Engineer: The target is a bacterial STAS/SEC14 domain-containing protein: MPYKTTWEANGIVWRFYGDVTAEEIEAANDEFYRDERSDISTYQIIDVLEVNDVEWTDMDIKEMAAQDKGASLLLNRIYVAYISNKEAVTHVLEKYIEISQMLNSSWKFKGFTDMESARDWLKKAGTDTSSQKS

The starting antibody Fv, with heavy and light chains each numbered sequentially, is: VH: EVQLVESGGGLVQPGGSLRLSCAASEFSFSFTLLSWVRQAPGKGLEWVSVILKPYLTKYADSVKGRFTISRDSSKNTLYLQMNSLRAEDTAVYYCARLSLDLYFDYWGQGTLVTVSS VL: DIQMTQPPSPLFASVGDRVTITCRASQSISNELAWYQQKPGKAPKLLIYKASTLQSGVPSRFSGSGSETEFTLTISSLQPDDFATYYCQQGLQVPITFGQGTKVEIK

The two are predicted to dock like this:
């Protein structure tokens, strides 16, 4: 299995390994959208510390960003934390984020080098977003 | 050029079912939200449902639980399965494309659904 | 839900008139507003999106303005082809909602 999925009470965690393909990224994304827990989710954590390479063309990135922009109109605002320590992998993720920002997505993206820092950011964001009902 | 053509409208009794279809000539599936919008005779426009992916859908409260939106990318077709129909569901049903900039840029000509006892 | 309110219908006007149609949102929608024209027996047609951006192929006599909660569609010089019903629509959130429509009729 090139990646592992863990659902949490209010979010999802993916851990990817090795050489990651566009098809694997699409499959993980579809897993989230297919599950009814996505309706109540407020975050995604994407752990790519053990990824060596991402086979994701500029067109693949644009299509995923457009799909996720469309989803942001139908779902909650989601905080997306990615955990990367390799420049080449981080660069691909930054391309995705740039396009998502150009599309004016309501989702928030931030990069980290470790899980603890990512979780601290999400904890702070979850406190800020807990009053959505008021 | 995108063209949307609805079909499947007709007369149905209350409590009955009907399936609407919308054929599209050109789809960019990756970028397109597809929607049903209805208009009761002499009334305004009412959004009914939207779909991005087979499992990523939203509905107006008035139809939730009774209507199911779906799409078949291999046929470039959007569907609306309408169950437990009520007199209030009588309307012209439009298939429409909702852009990522939050507007309906293409509309079909509509198909009439009449729910009458 | 965001409610969209338009003035009572009909609005009577003559060819050549400057016509202004207003639309109010129940909460701020920034500039996420679209205007549509609909003639009897026809589907709606997009005129303006993002409050003020004119759709391709729409005559320049149509313009839109406003932000937050108050929006205006203006027809600078009404033409015979402009007698129709006009709807505003917020696209900020689901459920997507329309105003009730403003019918422009010959005076």
């Amino acid at each position: 299995m090139p990646y592992k999925t863990t659902w949490e009470a209010n979010g999802i965690v993916w851990r990817f390994y090795g050489d990651v393909t566009a098809e694997e990224i699409e499959a993980a994304n579809d897993e989230f959208y297919r599950d009814e827990r996505s309706d109540i989710s407020t975050y995604q954590i994407i752990d790519v510390l053990e990824v060596n390479d991402v086979e994701w063309t500029d067109m693949d990135i644009k299509e995923m960003a457009a799909q996720d922009k469309g989803a942001s109109l139908l779902l909650n605002r989601i905080y997306v934390a990615y955990i990367s320590n390799k420049e080449a992998v981080t660069h691909v993720l930054e391309k995705y984020i740039e396009i998502s920002q150009m599309l004016n997505s309501s989702w928030k993206f931030k990069g980290f080098t470790d899980m603890e820092s990512a979780r601290d950011w999400l904890k702070k964001a979850g406190t800020d977003t807990s009053s959505q009902k008021s | 050029e995108v063209q949307l053509v609805e079909s499947g409208g007709g007369l149905v009794q209350p409590g009955g079912s009907l399936r609407l279809s919308c054929a599209a000539s050109e789809f960019s599936f990756s970028f397109t939200l597809l929607s049903w919008v209805r208009q009761a005779p002499g009334k305004g426009l009412e959004w009914v449902s939207v779909i991005l992916k087979p499992y990523l859908t939203k509905y107006a409260d008035s139809v939730k639980g009774r209507f199911t939106i779906s799409r078949d990318s291999s046929k470039n077709t959007l569907y609306l399965q309408m169950n437990s129909l009520r007199a209030e569901d009588t309307a012209v049903y439009y298939c429409a494309r909702l852009s990522l900039d939050l507007y309906f840029d293409y509309w079909g000509q509509g198909t009439l659904v009449t729910v009458s006892s | 839900d965001i409610q969209m309110t338009q003035p009572p219908s009909p609005l009577f006007a003559s060819v050549g008139d400057r016509v202004t149609i207003t639309c109010r949102a129940s909460q701020s929608i920034s500039n996420e507003l679209a205007w549509y024209q609909q003639k009897p027996g026809k589907a709606p047609k997009l005129l303006i999106y993002k409050a003020s951006t004119l759709q391709s192929g729409v005559p320049s006599r149509f313009s839109g303005s406003g932000s937050e909660t108050e929006f205006t569609l203006t027809i600078s010089s009404l033409q015979p082809d402009d007698f129709a019903t006009y709807y505003c629509q917020q696209g900020l959130q689901v459920p997507i909602t329309f105003g009730q429509g403003t019918k422009v009729e010959i005076k």

Analyst: All structures and mutation effects here are inferred from computational predictions rather than measured.

Engineer: What does heavy S28T do?

Analyst: Heavy Ser28 lies in CDR-H1 and has no stable contact with the target. The mutation is predicted to be harmless but no real improvement, so the starting design remains the baseline. Threonine makes no lasting contact either, which probably explains why its extra methyl group matters so little.

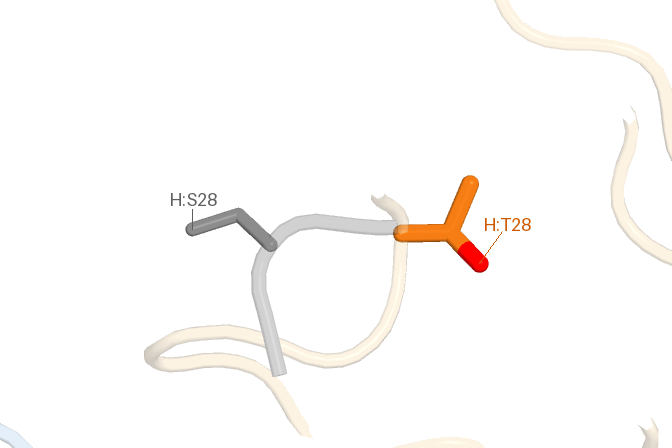
Heavy S28T, with the old binder overlaid on the new pose, shows the old side chain in gray and the new in orange, while target residues, blue in close-ups, are too distant to appear. Only one of the repeated predictions is pictured each time, with dashes for its possible hydrogen bonds; the text counts only contacts that most of the models share.

Engineer: How about heavy L33R, in the same loop?

Analyst: Heavy Leu33 just grazes target Gly70, Leu73 and Leu74. This mutant scores below the baseline, and leucine stays. Arginine finds no consistent partner on the target. That stretch of helix is nonpolar, so it likely offers nothing to compensate for bringing a long, charged side chain near it.

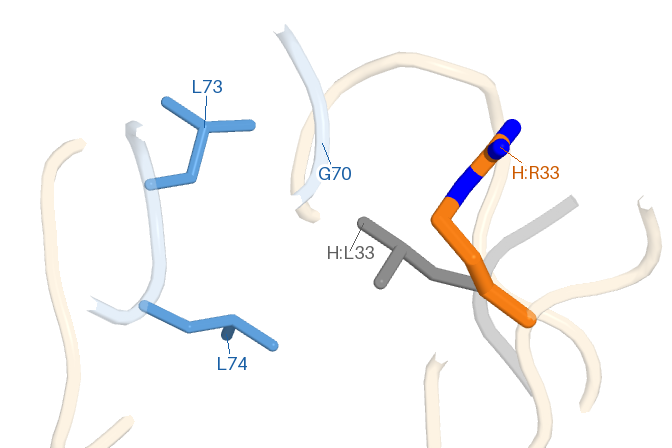
Heavy L33R is shown beside target Gly70, Leu73 and Leu74.

Engineer: And heavy L33Y?

Analyst: It replaces the same leucine at the fringe of target Gly70, Leu73 and Leu74, and is computed to be strongly unfavorable, so it is dropped. Yet tyrosine hydrogen-bonds to the backbone of target Gly70 and rests against Gly70 and Leu74, while light Val94 also meets target Leu74. These added contacts do not explain the result. Since arginine and tyrosine are both larger than leucine, room may be limited here.

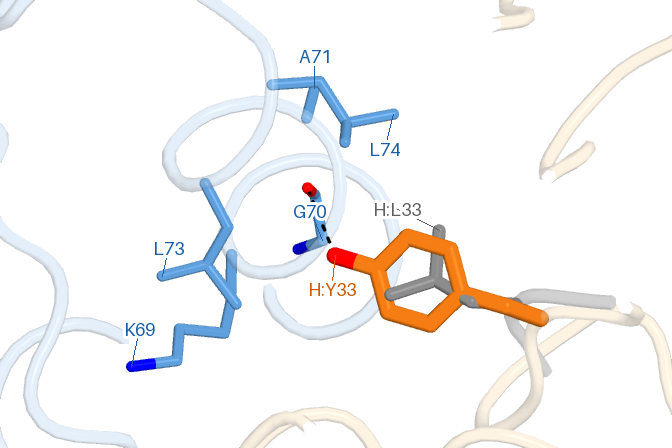
Heavy L33Y appears with target Lys69, Gly70, Ala71, Leu73 and Leu74.

Engineer: What happens with heavy S30L?

Analyst: Heavy Ser30, also in CDR-H1, does not engage the target in any sustained way. The mutant scores about level with the baseline, which keeps serine. Leucine stays unengaged too, so its added hydrophobic surface apparently goes unused.

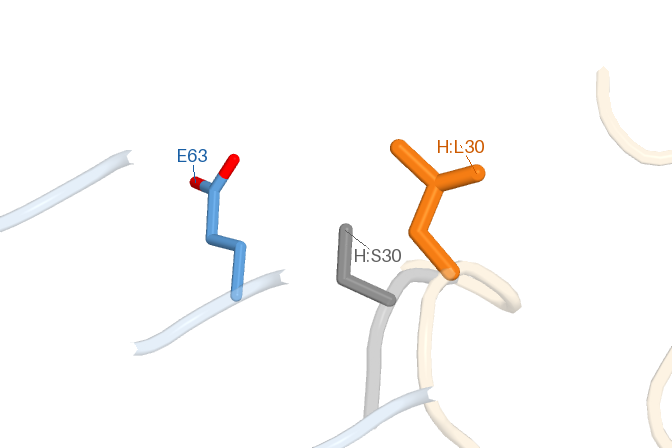
Heavy S30L is drawn with target Glu63.

Engineer: In CDR-H2, what about heavy L56F?

Analyst: Heavy Leu56 sits against a hydrophobic patch formed by target Tyr33, Ala71, Leu74 and Leu75. The mutation is expected to hurt and is not kept. Phenylalanine touches the same residues, and light Val94 gains contact with target Leu74, so no lost partner accounts for it. Perhaps a flat, rigid ring fits this patch less comfortably than a smaller, branched chain.

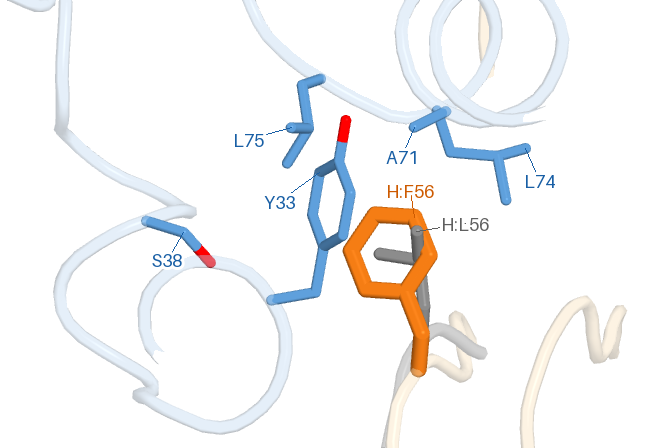
Heavy L56F is shown among target Tyr33, Ser38, Ala71, Leu74 and Leu75.

Engineer: How does heavy P54G fare?

Analyst: Heavy Pro54 is in CDR-H2, with no persistent target contact. The change is computed to be favorable, and this mutant becomes the baseline. Glycine has no steady partner either, but neighboring heavy Lys53 gains a salt bridge to target Glu26. Proline restricts the backbone whereas glycine frees it, so the loop may now be able to present that lysine better.

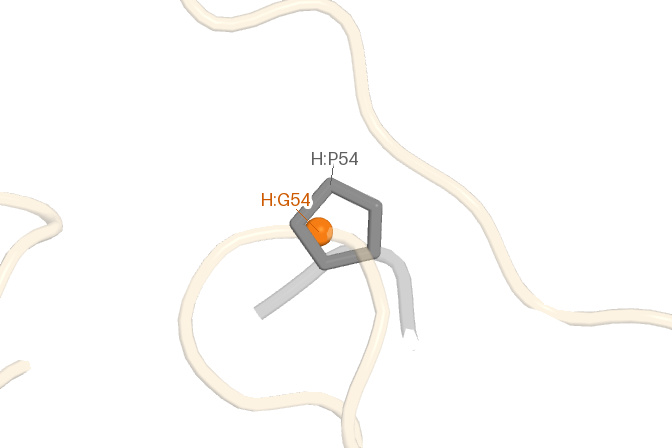
Heavy P54G is shown with no target residue near enough to draw.

Engineer: With heavy Gly54 in place, what does heavy K53Q do?

Analyst: Heavy Lys53 now forms salt bridges with target Glu26 and Asp30 and lies against target Gln67. The mutation is predicted to be harmful, so lysine is retained. Glutamine still leans on Gln67, but the salt bridges are gone. A neutral amide seems a poor substitute for a positive charge beside these acidic residues.

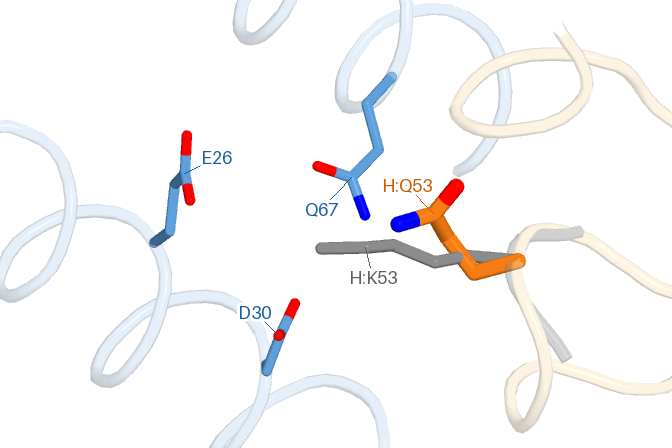
Heavy K53Q appears with target Glu26, Asp30 and Gln67.

Engineer: What about heavy S30Y?

Analyst: Heavy Ser30 still lacks a regular partner on the target. The mutation is computed to be roughly neutral, leaving the baseline unchanged. Tyrosine settles on nothing, just as leucine did, which suggests that this position tolerates bulk because it lies outside the interface.

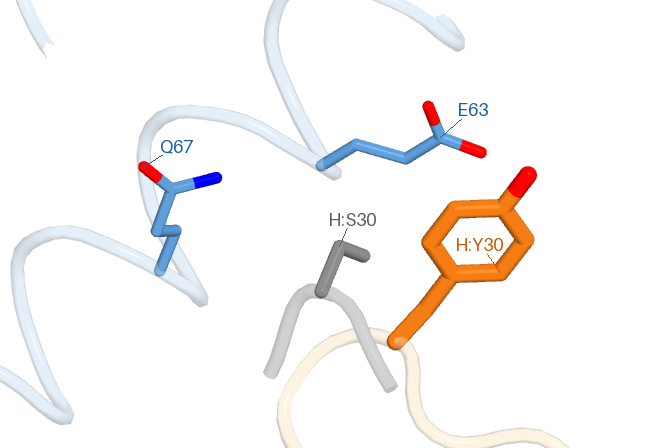
Heavy S30Y is drawn alongside target Glu63 and Gln67.

Engineer: In CDR-H3, what comes of heavy L100I?

Analyst: Heavy Leu100 nestles against target Ala66 and Lys69. The mutant scores below the baseline and is set aside. Isoleucine keeps Lys69 but loses Ala66, while light Val94 picks up target Leu74. Isoleucine is the same size as leucine but branches closer to the backbone, which probably makes it harder to cover the alanine.

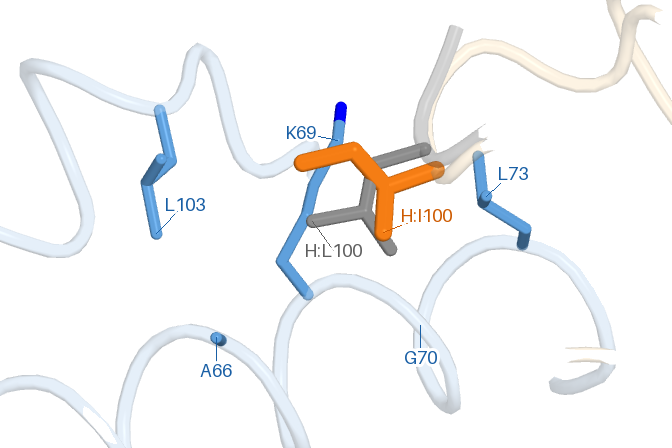
Heavy L100I is shown with target Ala66, Lys69, Gly70, Leu73 and Leu103.

Engineer: And heavy F31I?

Analyst: In the current baseline, heavy Phe31 of CDR-H1 rests on target Ala66 and Gln67. The swap is expected to neither help nor hurt appreciably, so phenylalanine stays. Isoleucine touches only Gln67. The contacts do not show why losing Ala66 is tolerated here, though this residue's hold on it may contribute little.

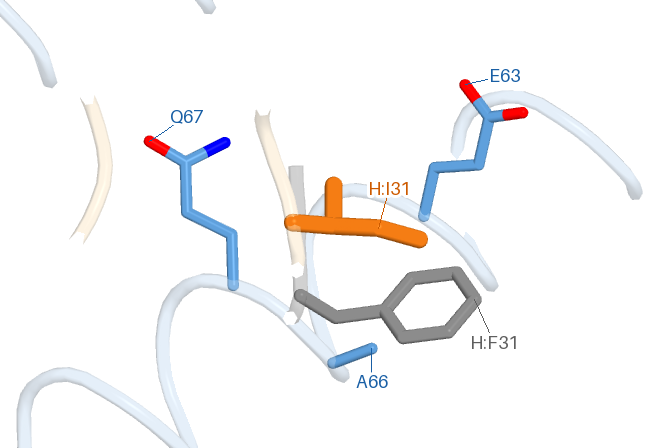
Heavy F31I appears beside target Glu63, Ala66 and Gln67.

Engineer: What is the effect of heavy K53H?

Analyst: It removes the lysine that pairs with target Glu26 and Asp30 and lies along Gln67. That is computed to be unfavorable, and the baseline stands. Histidine contacts Gln67 and hydrogen-bonds to it, but forms no salt bridge. Being shorter and mostly uncharged at neutral pH, it likely cannot serve the acidic side chains as lysine does.

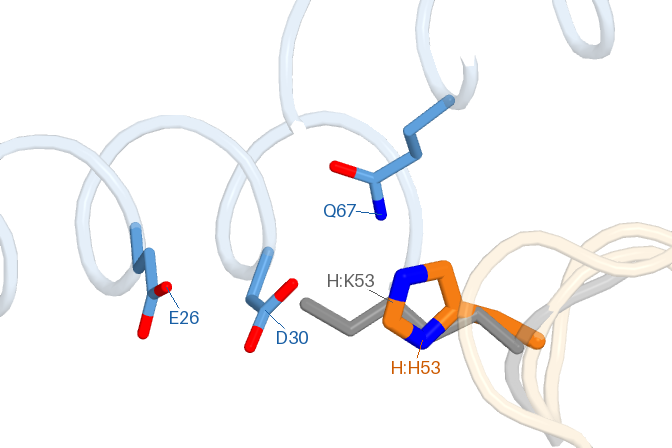
Heavy K53H is drawn with target Glu26, Asp30 and Gln67.

Engineer: How about heavy K53G?

Analyst: Again the starting point is lysine, bridging to target Glu26 and Asp30 and touching Gln67. The mutation is expected to hurt, so it is not carried forward. Glycine holds no stable target contact at all. Glutamine, histidine and glycine treat Gln67 differently, yet all lose the salt bridges, pointing to the missing charge as the likely common cause.

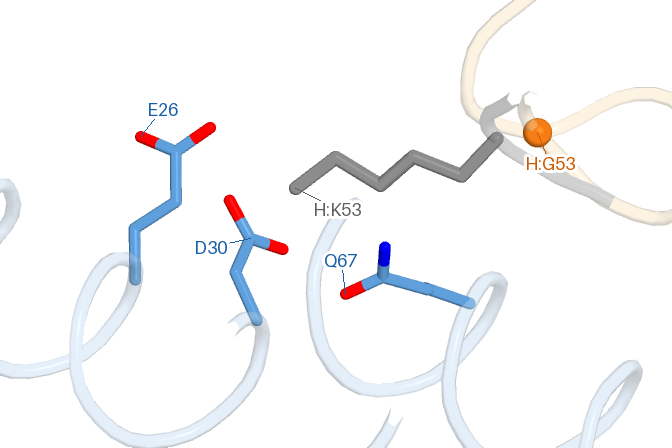
Heavy K53G is shown near target Glu26, Asp30 and Gln67.

Engineer: What does heavy L100E do?

Analyst: Heavy Leu100 covers target Ala66 and Lys69. Glutamate there is predicted to be harmful, and leucine remains. The new side chain only brushes target Lys69 and Leu73. A salt bridge to Lys69 does appear, but from heavy Asp101, and heavy Phe31 loses target Ala66. This spot seems to need nonpolar packing against the alanine and the lysine's hydrocarbon stem more than an opposite charge.

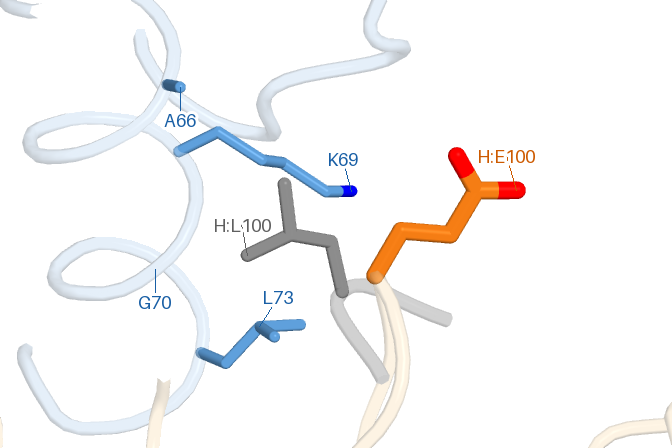
Heavy L100E appears with target Ala66, Lys69, Gly70 and Leu73.

Engineer: And heavy F31Y?

Analyst: Heavy Phe31 lies against target Ala66 and Gln67. This mutant scores above the baseline and replaces it, with heavy Gly54 carried along. Tyrosine keeps those contacts and also reaches target Glu63. Its hydroxyl lengthens the side chain and gives it a polar tip, which may suit this partly polar surface, although no hydrogen bond from it is predicted.

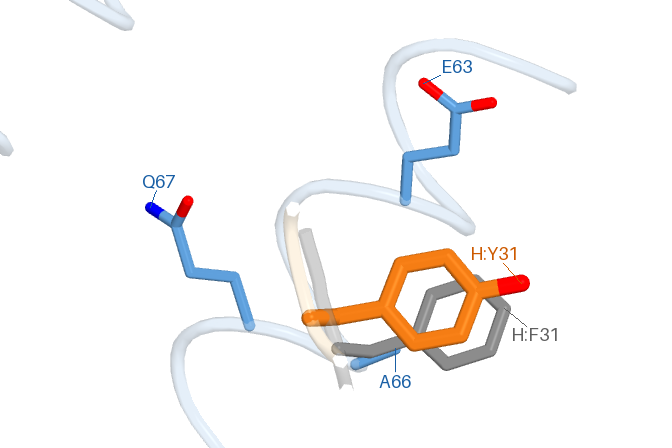
Heavy F31Y is drawn beside target Glu63, Ala66 and Gln67.

Engineer: How does heavy S28T behave on this baseline?

Analyst: Heavy Ser28 still has no settled contact with the target. The mutant scores about the same as the baseline, so serine is kept. Threonine again finds no partner, suggesting that the intervening mutations have not drawn this position into the interface.

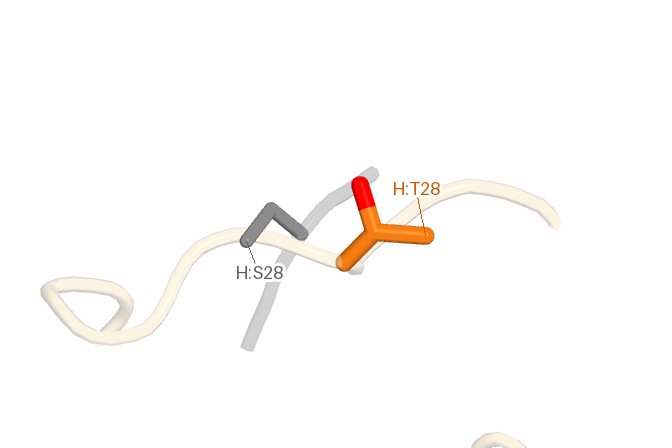
Heavy S28T is shown with no target residue close enough to include.

Engineer: And how does heavy L100I behave on it?

Analyst: Heavy Leu100 still sits on target Ala66 and Lys69. Here the mutation is predicted to be very harmful, and it is rejected. Isoleucine again holds only Lys69. Heavy Leu33 gains contact with target Leu74, but heavy Lys53 loses the hydrogen bond it makes to target Gln67 in this baseline. A poor local fit may be shifting other loops, which could explain the larger penalty.

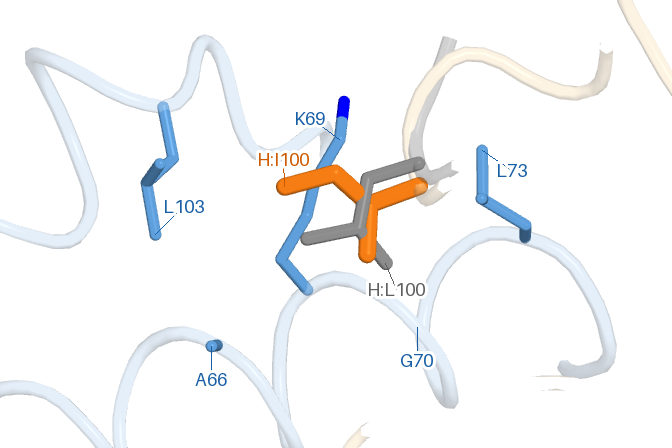
Heavy L100I appears among target Ala66, Lys69, Gly70, Leu73 and Leu103.

Engineer: Which design is best overall?

Analyst: The one carrying heavy P54G+F31Y. It scores far above the starting design, and its interface is predicted with confidence. Its sequence is: VH: EVQLVESGGGLVQPGGSLRLSCAASEFSFSYTLLSWVRQAPGKGLEWVSVILKGYLTKYADSVKGRFTISRDSSKNTLYLQMNSLRAEDTAVYYCARLSLDLYFDYWGQGTLVTVSS VL: DIQMTQPPSPLFASVGDRVTITCRASQSISNELAWYQQKPGKAPKLLIYKASTLQSGVPSRFSGSGSETEFTLTISSLQPDDFATYYCQQGLQVPITFGQGTKVEIK

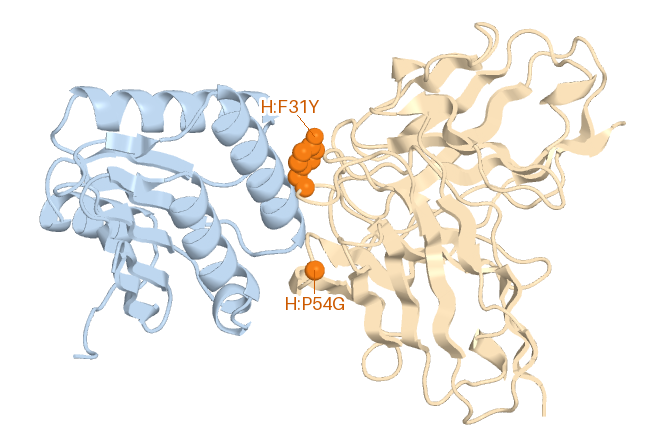
The whole final complex shows the target in pale blue and the binder in pale orange, with heavy P54G+F31Y marked by orange spheres.

Engineer: So what does this target want from a binder?

Analyst: The predictions favor an interface carried by the heavy chain, with leucines along the target's helical surface. Heavy Leu52 covers target Gly70 and Ala71, heavy Leu56 meets target Tyr33, Ala71 and Leu75, heavy Leu100 spans target Ala66 and Lys69, and heavy Leu102 rests on target Leu73.

Around that core they favor positive charge and polar aromatics. Heavy Lys53 pairs with target Glu26 and Asp30, apparently aided by flexible heavy Gly54, and heavy Tyr31 lies across target Glu63, Ala66 and Gln67. Heavy Tyr55 hydrogen-bonds to target Asp30 and heavy Lys58 pairs with target Asp39, though for these, as for heavy Leu52 and Leu102, no mutant tests an alternative.

They argue against removing the charge at heavy 53, putting isoleucine or glutamate at heavy 100, enlarging heavy 56 to phenylalanine, or placing arginine or especially tyrosine at heavy 33. Heavy 28 and 30 tolerate the substitutions tried but show no predicted gain.